Designing a minibinder for a DUF7079 domain

The site on this DUF7079 domain-containing protein from Bacteroidota poses a mixed chemical problem. Its helices display aromatic and aliphatic side chains alongside basic ones, while nearby loops add acidic and small polar groups. A binder has to cover the greasy surface without stranding polar groups away from water or a partner.

Target sequence: MIDHQDIEIRTPVWIALSEFYLDTELTNEDFDRIAAIFQNSGLTLKELKEIDLFEVFTFLQPNLLSIAGAWSGFEEEWLLAHCEKRYRRRKNILHRLNCKFWNIFFYWMRRNCWEQIEKRMSII

Starting minibinder, 73 residues: QDRLSEEEIRRIARLFDAFFEEFVKNAPELLAQRRKNGKISPSAEEEIEAHLEGARGPFLRAFLEIVRALRRR

Structure prediction before any mutation:
């Protein structure tokens, strides 16, 4: 039952986080909308970054390594299924090490996204 | 001084291969979603796979260097 509630809270967060992995530039309006989603989730910035790293990052990062063209977004049912799969492994030590390893090399590609969110969430 | 034995290198390489395979396994699924929506060509799929596979060696070398650095600590 706790997993169901966790997934319900995460669902809009996973969708918003997936936008960090599109090959299109996010606008200020996009970041305003995403920050509002994050604030409405009740999750802390630390929790949001952990959800990104352990539940979203490794399966979407290959999209940013593509040179193949424009994106219109990830299919929602497919996206949520893969995020849930990683949510269920989120505490597994090997999974966490795998994510941290790749993040050393790829965090820079979404660093600006997090800087933009941090500015909006740190406003009194 | 921070040398890894041949057996240690093989064990670390097997761990790396598991990490690398998990990292790249979702690329074909991503491309299949984009192809279903008519947004990516089959040749783009081949380019992505080649790019990722070409990176395997450099990332394994980096993985080994990180392990060596951790042992010095």
């Amino acid at each position: 039952m706790i997993d169901h509630q966790d997934i319900e809270i995460r669902t809009p967060v996973w969708i918003a986080l997936s936008e960090f992995y599109l090959d299109t530039e996010l606008t200020n309006e996009d970041f305003d909308r995403i920050a509002a989603i994050f604030q409405n989730s009740g999750l802390t910035l630390k929790e949001l970054k952990e959800i990104d790293l352990f539940e979203v990052f490794t399966f979407l990062q290959p999209n940013l390594l593509s040179i193949a063209g424009a994106w219109s977004g990830f299919e929602e049912e497919w996206l949520l299924a893969h995020c849930e799969k990683r949510y269920r492994r989120r505490k597994n030590i090997l999974h966490r090490l795998n994510c941290k390893f790749w993040n050393i090399f790829f965090y820079w590609m979404r660093r600006n996204c997090w800087e933009q969110i941090e500015k909006r969430m740190s406003i009194i | 001084q921070d040398r890894l034995s041949e057996e240690e290198i093989r064990r670390i390489a097997r761990l790396f291969d598991a990490f690398f395979e998990e990292f790249v396994k979702n690329a074909p699924e991503l491309l299949a979603q984009r192809r279903k929506n008519g947004k990516i060509s089959p040749s783009a799929e081949e380019e992505i796979e080649a790019h990722l596979e070409g990176a395997r060696g450099p990332f394994l070398r980096a993985f080994l260097e990180i392990v060596r650095a951790l042992r010095r600590r």

Every structure and outcome here is computed, with none measured in an assay. Each variant is made from the baseline, meaning the best design so far, and compared with it.

1. Q: Binder Phe23, in helix 1, sits against target Thr58, Gln61, Pro62, Leu65, Trp102 and Phe106. Hypothetically, would F23R make binding worse or better? A: Neither, by prediction, so the baseline stays. Arg23 keeps contact with target Trp102 and Phe106 and hydrogen-bonds to Gln61. Elsewhere, binder Arg34 gains a salt bridge to target Asp23, and binder Phe59 reaches target Phe101. These gains may offset the lost ring.

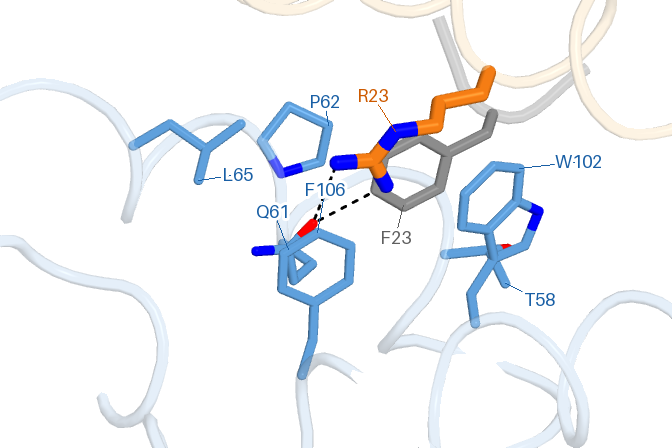
F23R, with the old side chain in gray, the new one in orange, and target residues including Gln61, Trp102 and Phe106 in blue. In every panel, a dashed line is a polar contact in that particular model; some don't hold up in repeat predictions, and the text doesn't count them.

2. Q: Binder Glu22, in helix 1, forms a salt bridge with target Arg89. How does E22R stack up against the baseline? A: Far behind it in predicted binding. The variant has no reliable pose to inspect, but the charge reversal probably turns an attraction into a repulsion.

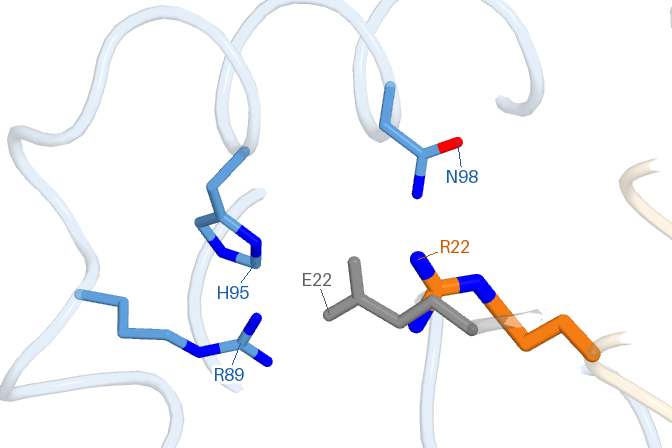
E22R beside target Arg89, His95 and Asn98.

3. Q: Binder Phe19, in helix 1, rests on target Leu97 and Asn98. Could F19L weaken the interaction? A: Yes, it is predicted to weaken it greatly. The binder can no longer be placed with confidence. Leucine is still hydrophobic, so the size or flat face of the ring may be what matters.

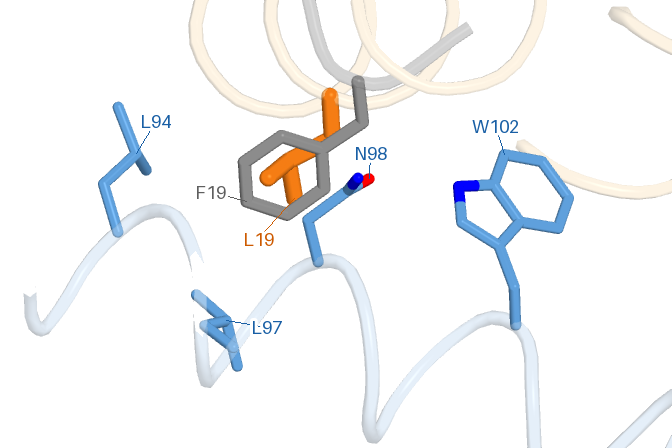
F19L with target Leu94, Leu97, Asn98 and Trp102.

4. Q: Is the binder improved by E22Q, which replaces its acidic partner for target Arg89 with a neutral amide? A: It appears not; predicted binding worsens sharply, and the pose is uncertain. Glutamine is nearly the same shape as glutamate, so this result and E22R together suggest that the negative charge itself is needed.

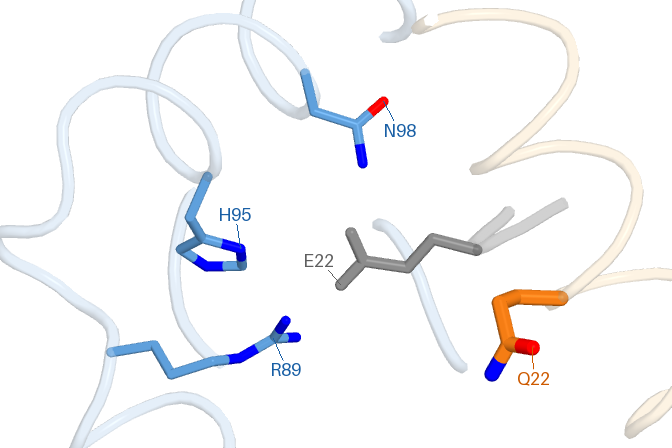
E22Q laid onto the earlier design's pose, near target Arg89, His95 and Asn98.

5. Q: In helix 1, binder Phe23 covers the patch around target Pro62 and Trp102, while binder Ala27 only grazes that proline. Would F23I/A27V make binding worse or better? A: Much worse, in the prediction, with no dependable pose. Both new residues branch close to the backbone, which could strain the helix or spoil the fit, but their effects cannot be separated.

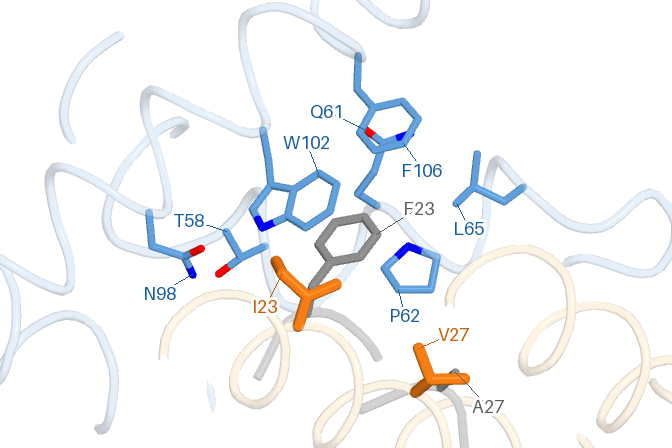
F23I/A27V among target residues including Pro62, Leu65, Trp102 and Phe106.

6. Q: Binder Phe63, in helix 2, leans on target Phe101. How does F63H compare with the baseline? A: Its computed binding falls far behind, and its placement is unresolved. Histidine keeps a ring but is smaller and more polar, probably a poor match for this nonpolar neighbor.

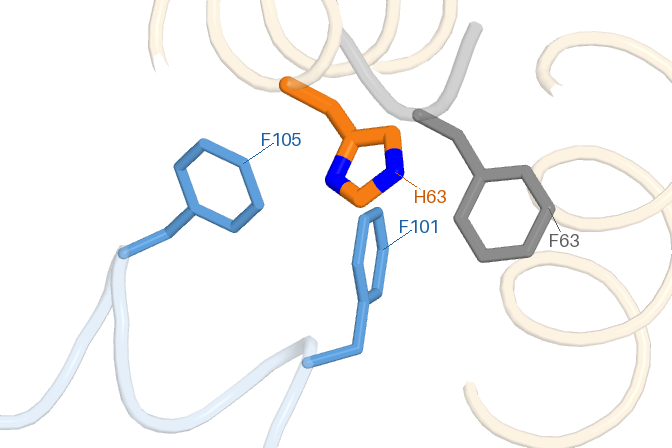
F63H next to target Phe101 and Phe105.

7. Q: Binder Phe16, in helix 1, touches target Phe101 and Trp102. Could F16I weaken the interaction? A: Yes, a large loss is expected. No trustworthy complex emerges. As with F19L, a compact aliphatic side chain seems unable to replace a broad aromatic face.

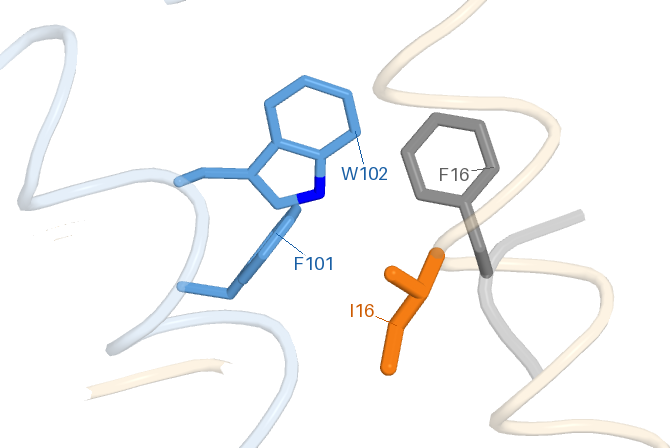
F16I with target Phe101 and Trp102.

8. Q: Binder Arg34, in helix 1, hydrogen-bonds to target Asn63 and the backbone of Gly69. Is the binder improved by R34K? A: It appears so; predicted binding improves, and this becomes the baseline. Lys34 forms a salt bridge with target Asp23, hydrogen-bonds to Asn63 and Ser66, and lies against Ala68 and Trp71. Binder Lys36 also pairs with target Glu75, and binder Leu52 meets target Leu65. Lysine's smaller charged tip may fit among these polar groups better than arginine's wide one.

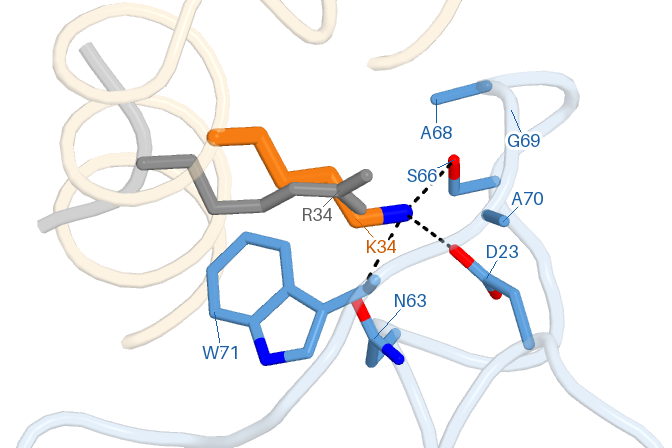
R34K among target residues including Asp23, Asn63, Ser66 and Trp71.

9. Q: Binder Ile48, in helix 2, contacts target Ser66. Hypothetically, would I48R make binding worse or better? A: Better, by prediction, and it joins R34K in the baseline. Arg48 touches the same serine. Binder Glu29 loses hydrogen bonds to target Trp78 and His82 and sits near the like-charged Glu75, while binder Ile40 leaves target Ala68. These contacts do not explain the gain.

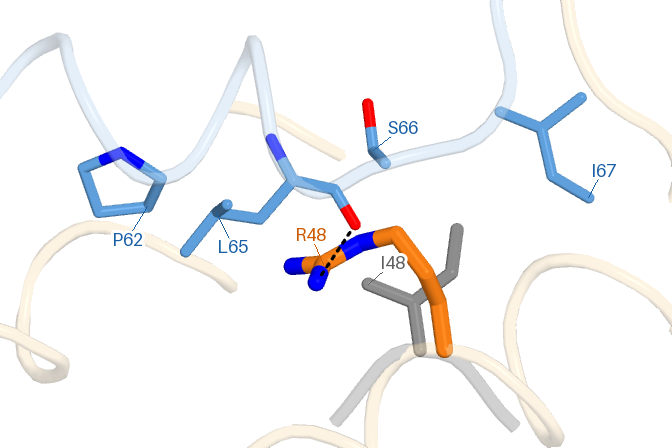
I48R beside target Pro62, Leu65, Ser66 and Ile67.

10. Q: Binder Phe23 now touches target Gln61, Pro62, Leu65, Trp102 and Phe106. How does F23R stack up against this newer baseline? A: Far behind it in modelled binding, with no reliable pose. The same substitution was neutral in the starting design. One possibility is that the salt bridge to target Asp23 compensated then, whereas this baseline already has it and simply pays for losing the ring.

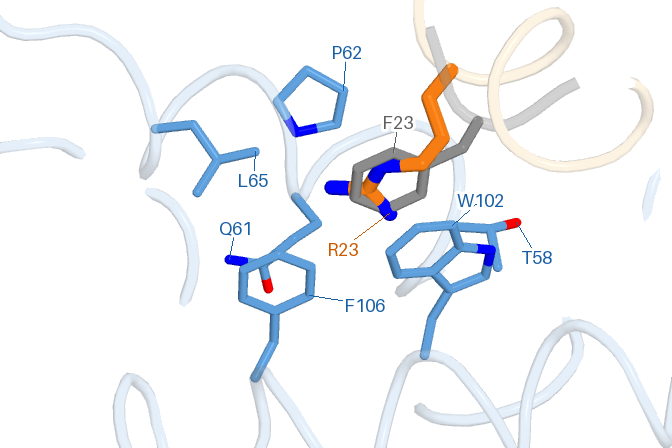
F23R with target Thr58, Gln61, Pro62, Leu65, Trp102 and Phe106.

11. Q: Binder Gln33, in helix 1, lies against target Glu75 and Trp78 and hydrogen-bonds to the Glu75 backbone. Could Q33N weaken the interaction? A: Yes, severely, according to the prediction. The bound arrangement becomes uncertain. Asparagine offers the same amide on a chain one carbon shorter, so it may fall short of the target's backbone.

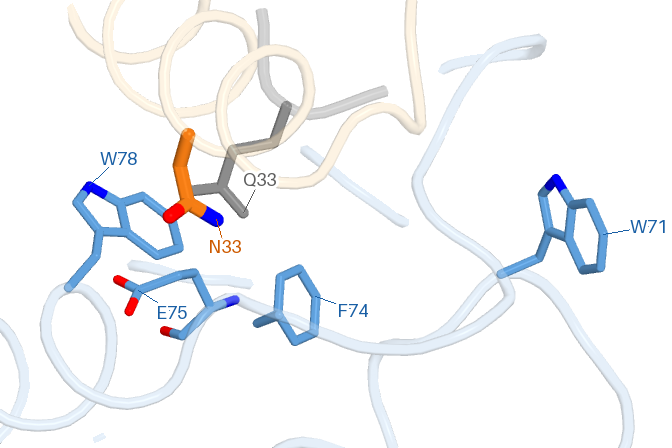
Q33N near target Trp71, Phe74, Glu75 and Trp78.

12. Q: Binder Lys25, in helix 1, sits near the like charges of target Lys85 and Arg86. Is the binder improved by K25V? A: It appears not; computed binding is far worse, and no pose is convincing. Removing an apparent repulsion does not account for that. Valine's low preference for helices might contribute.

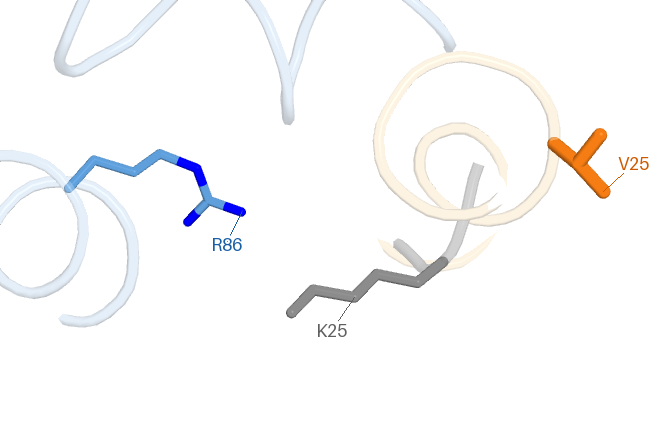
K25V laid onto the earlier design's pose, beside target Arg86.

13. Q: Binder Lys36, in helix 1, pairs with target Glu75, and binder Ile66, in helix 2, touches target Phe101. Would K36E/I66F make binding worse or better? A: Worse, as modelled. Glu36 finds no lasting partner, while Phe66 reaches target Leu97, Phe101 and Ile104. Target Phe101 gains contact with binder Ala62 but loses binder Phe16. The broken salt bridge, the rearranged packing or both could be responsible.

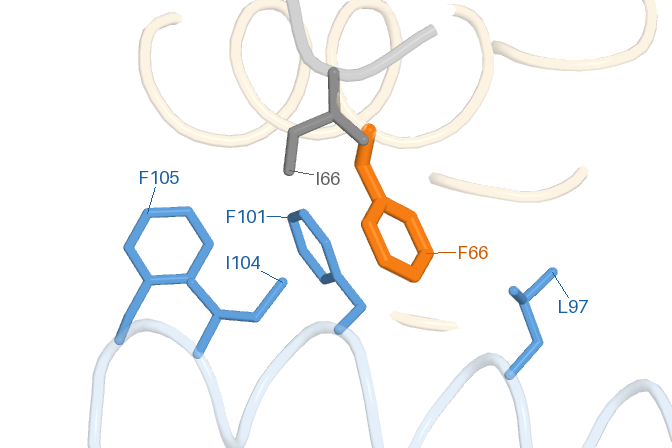
I66F with target Leu97, Phe101, Ile104 and Phe105.

14. Q: Late in helix 1, binder Lys36 bridges to target Glu75, and binder Asn37 rests on target Trp71. How does K36R/N37D measure up to the baseline? A: Ahead of it in predicted binding, so both substitutions are carried forward. Arg36 keeps the salt bridge and Asp37 keeps the tryptophan contact. With the partners unchanged, the reason is unclear, and neither substitution can be credited alone.

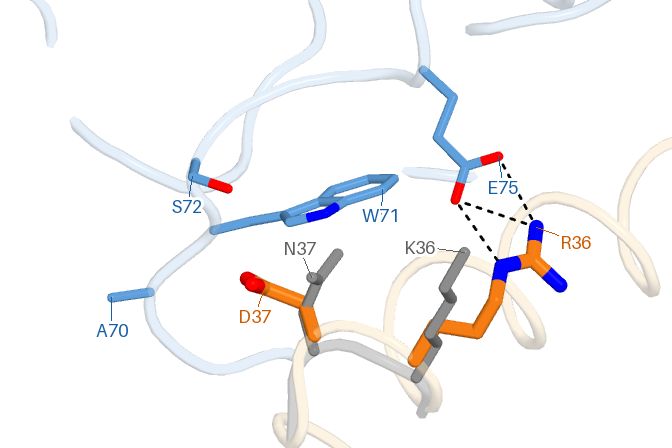
K36R/N37D beside target Ala70, Trp71, Ser72 and Glu75.

15. Q: Binder Arg11, in helix 1, makes no consistent contact with the target, and binder His51, in helix 2, just brushes target Leu65. Could R11A/H51Y weaken the interaction? A: Yes, it is predicted to. Ala11 also lacks a partner, while Tyr51 settles against target Leu65. That added contact does not explain the loss, which could come from either substitution.

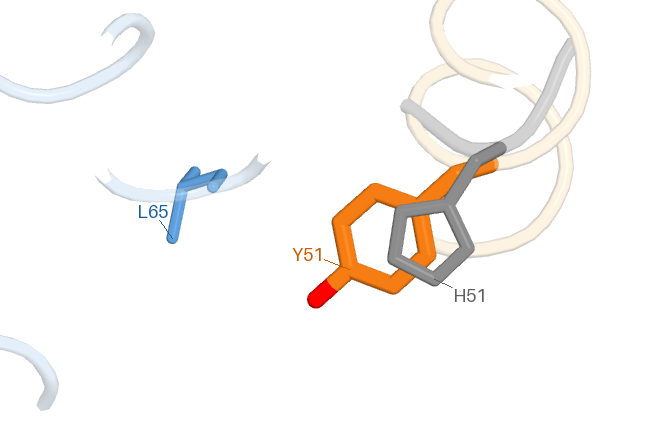
H51Y next to target Leu65.

16. Q: Binder Leu30, in helix 1, nestles among target Pro62, Asn63, Phe74 and Trp78, and binder Ile66 touches target Phe101. Is the binder improved by L30I/I66F? A: It appears not; modelled binding worsens. Ile30 loses the proline, and Phe66 again spans target Leu97, Phe101 and Ile104. Target Phe101 trades binder Phe59 for Ala62, and binder Phe23 leaves target Thr58. Either substitution might be disturbing its neighbors.

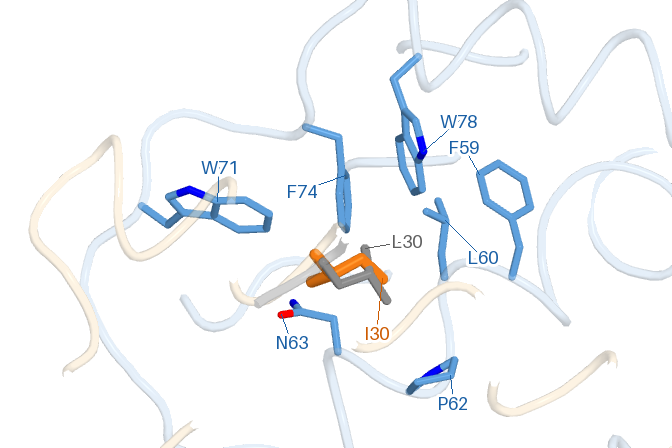
L30I among target residues including Pro62, Asn63, Phe74 and Trp78.

17. Q: Binder Leu30 still contacts target Pro62, Asn63, Phe74 and Trp78. Hypothetically, would L30I alone make binding worse or better? A: Neither; predicted binding is about level, and the baseline stays. Ile30 gives up the proline but keeps the other partners. This points to I66F, alone or in combination, as the source of the previous loss, perhaps because its ring crowds the packing around target Phe101.

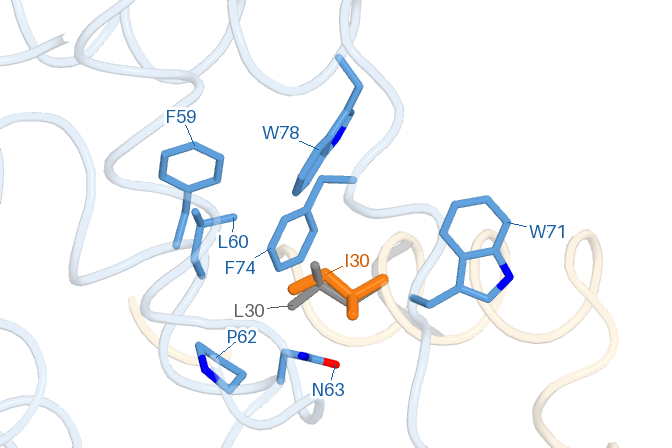
L30I with target residues including Pro62, Trp71, Phe74 and Trp78.

The best design is variant 14, which carries R34K/K36R/N37D/I48R. Its predicted binding is far better than that of the starting design, and its interface is modelled with confidence.

Final sequence: QDRLSEEEIRRIARLFDAFFEEFVKNAPELLAQKRRDGKISPSAEEEREAHLEGARGPFLRAFLEIVRALRRR

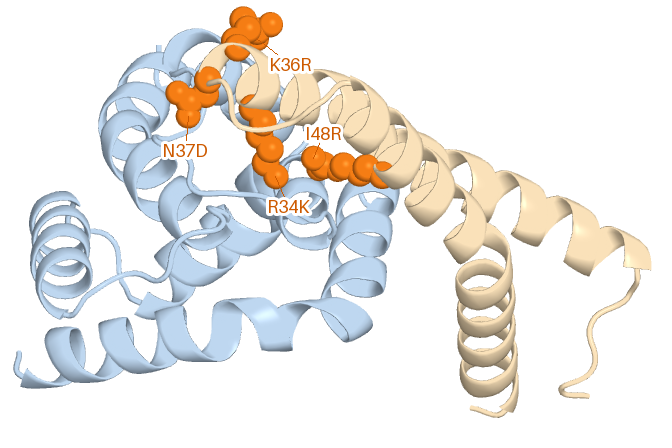
The final complex, with the target in pale blue, the binder in pale orange, and side chains that differ from the start as orange spheres.

The predictions favor a binder that meets the target's hydrophobic surface with aromatic rings. Binder Phe16, Phe19 and Phe63 cover the stretch around target Leu97, Phe101 and Trp102, and the smaller replacement tried at each is very costly. Binder Phe23 links that stretch to target Pro62 and Leu65 and is best kept, since arginine is tolerated there only in the starting design. Binder position 30 accepts leucine or isoleucine, while isoleucine looks safer than phenylalanine at position 66.

Among the binder's polar residues, the predictions favor a negative charge at 22 facing target Arg86 and Arg89, glutamine's reach at 33, and lysine at 34 among target Asp23, Asn63 and Ser66. They also favor arginine at 48 beside target Ser66, and the pair Arg36 and Asp37, which keeps a positive charge opposite target Glu75. The changes to avoid in the binder are shrinking those rings, neutralizing or reversing Glu22, shortening Gln33, and replacing Lys25 with valine, however unfavorable that lysine's charged neighbors look.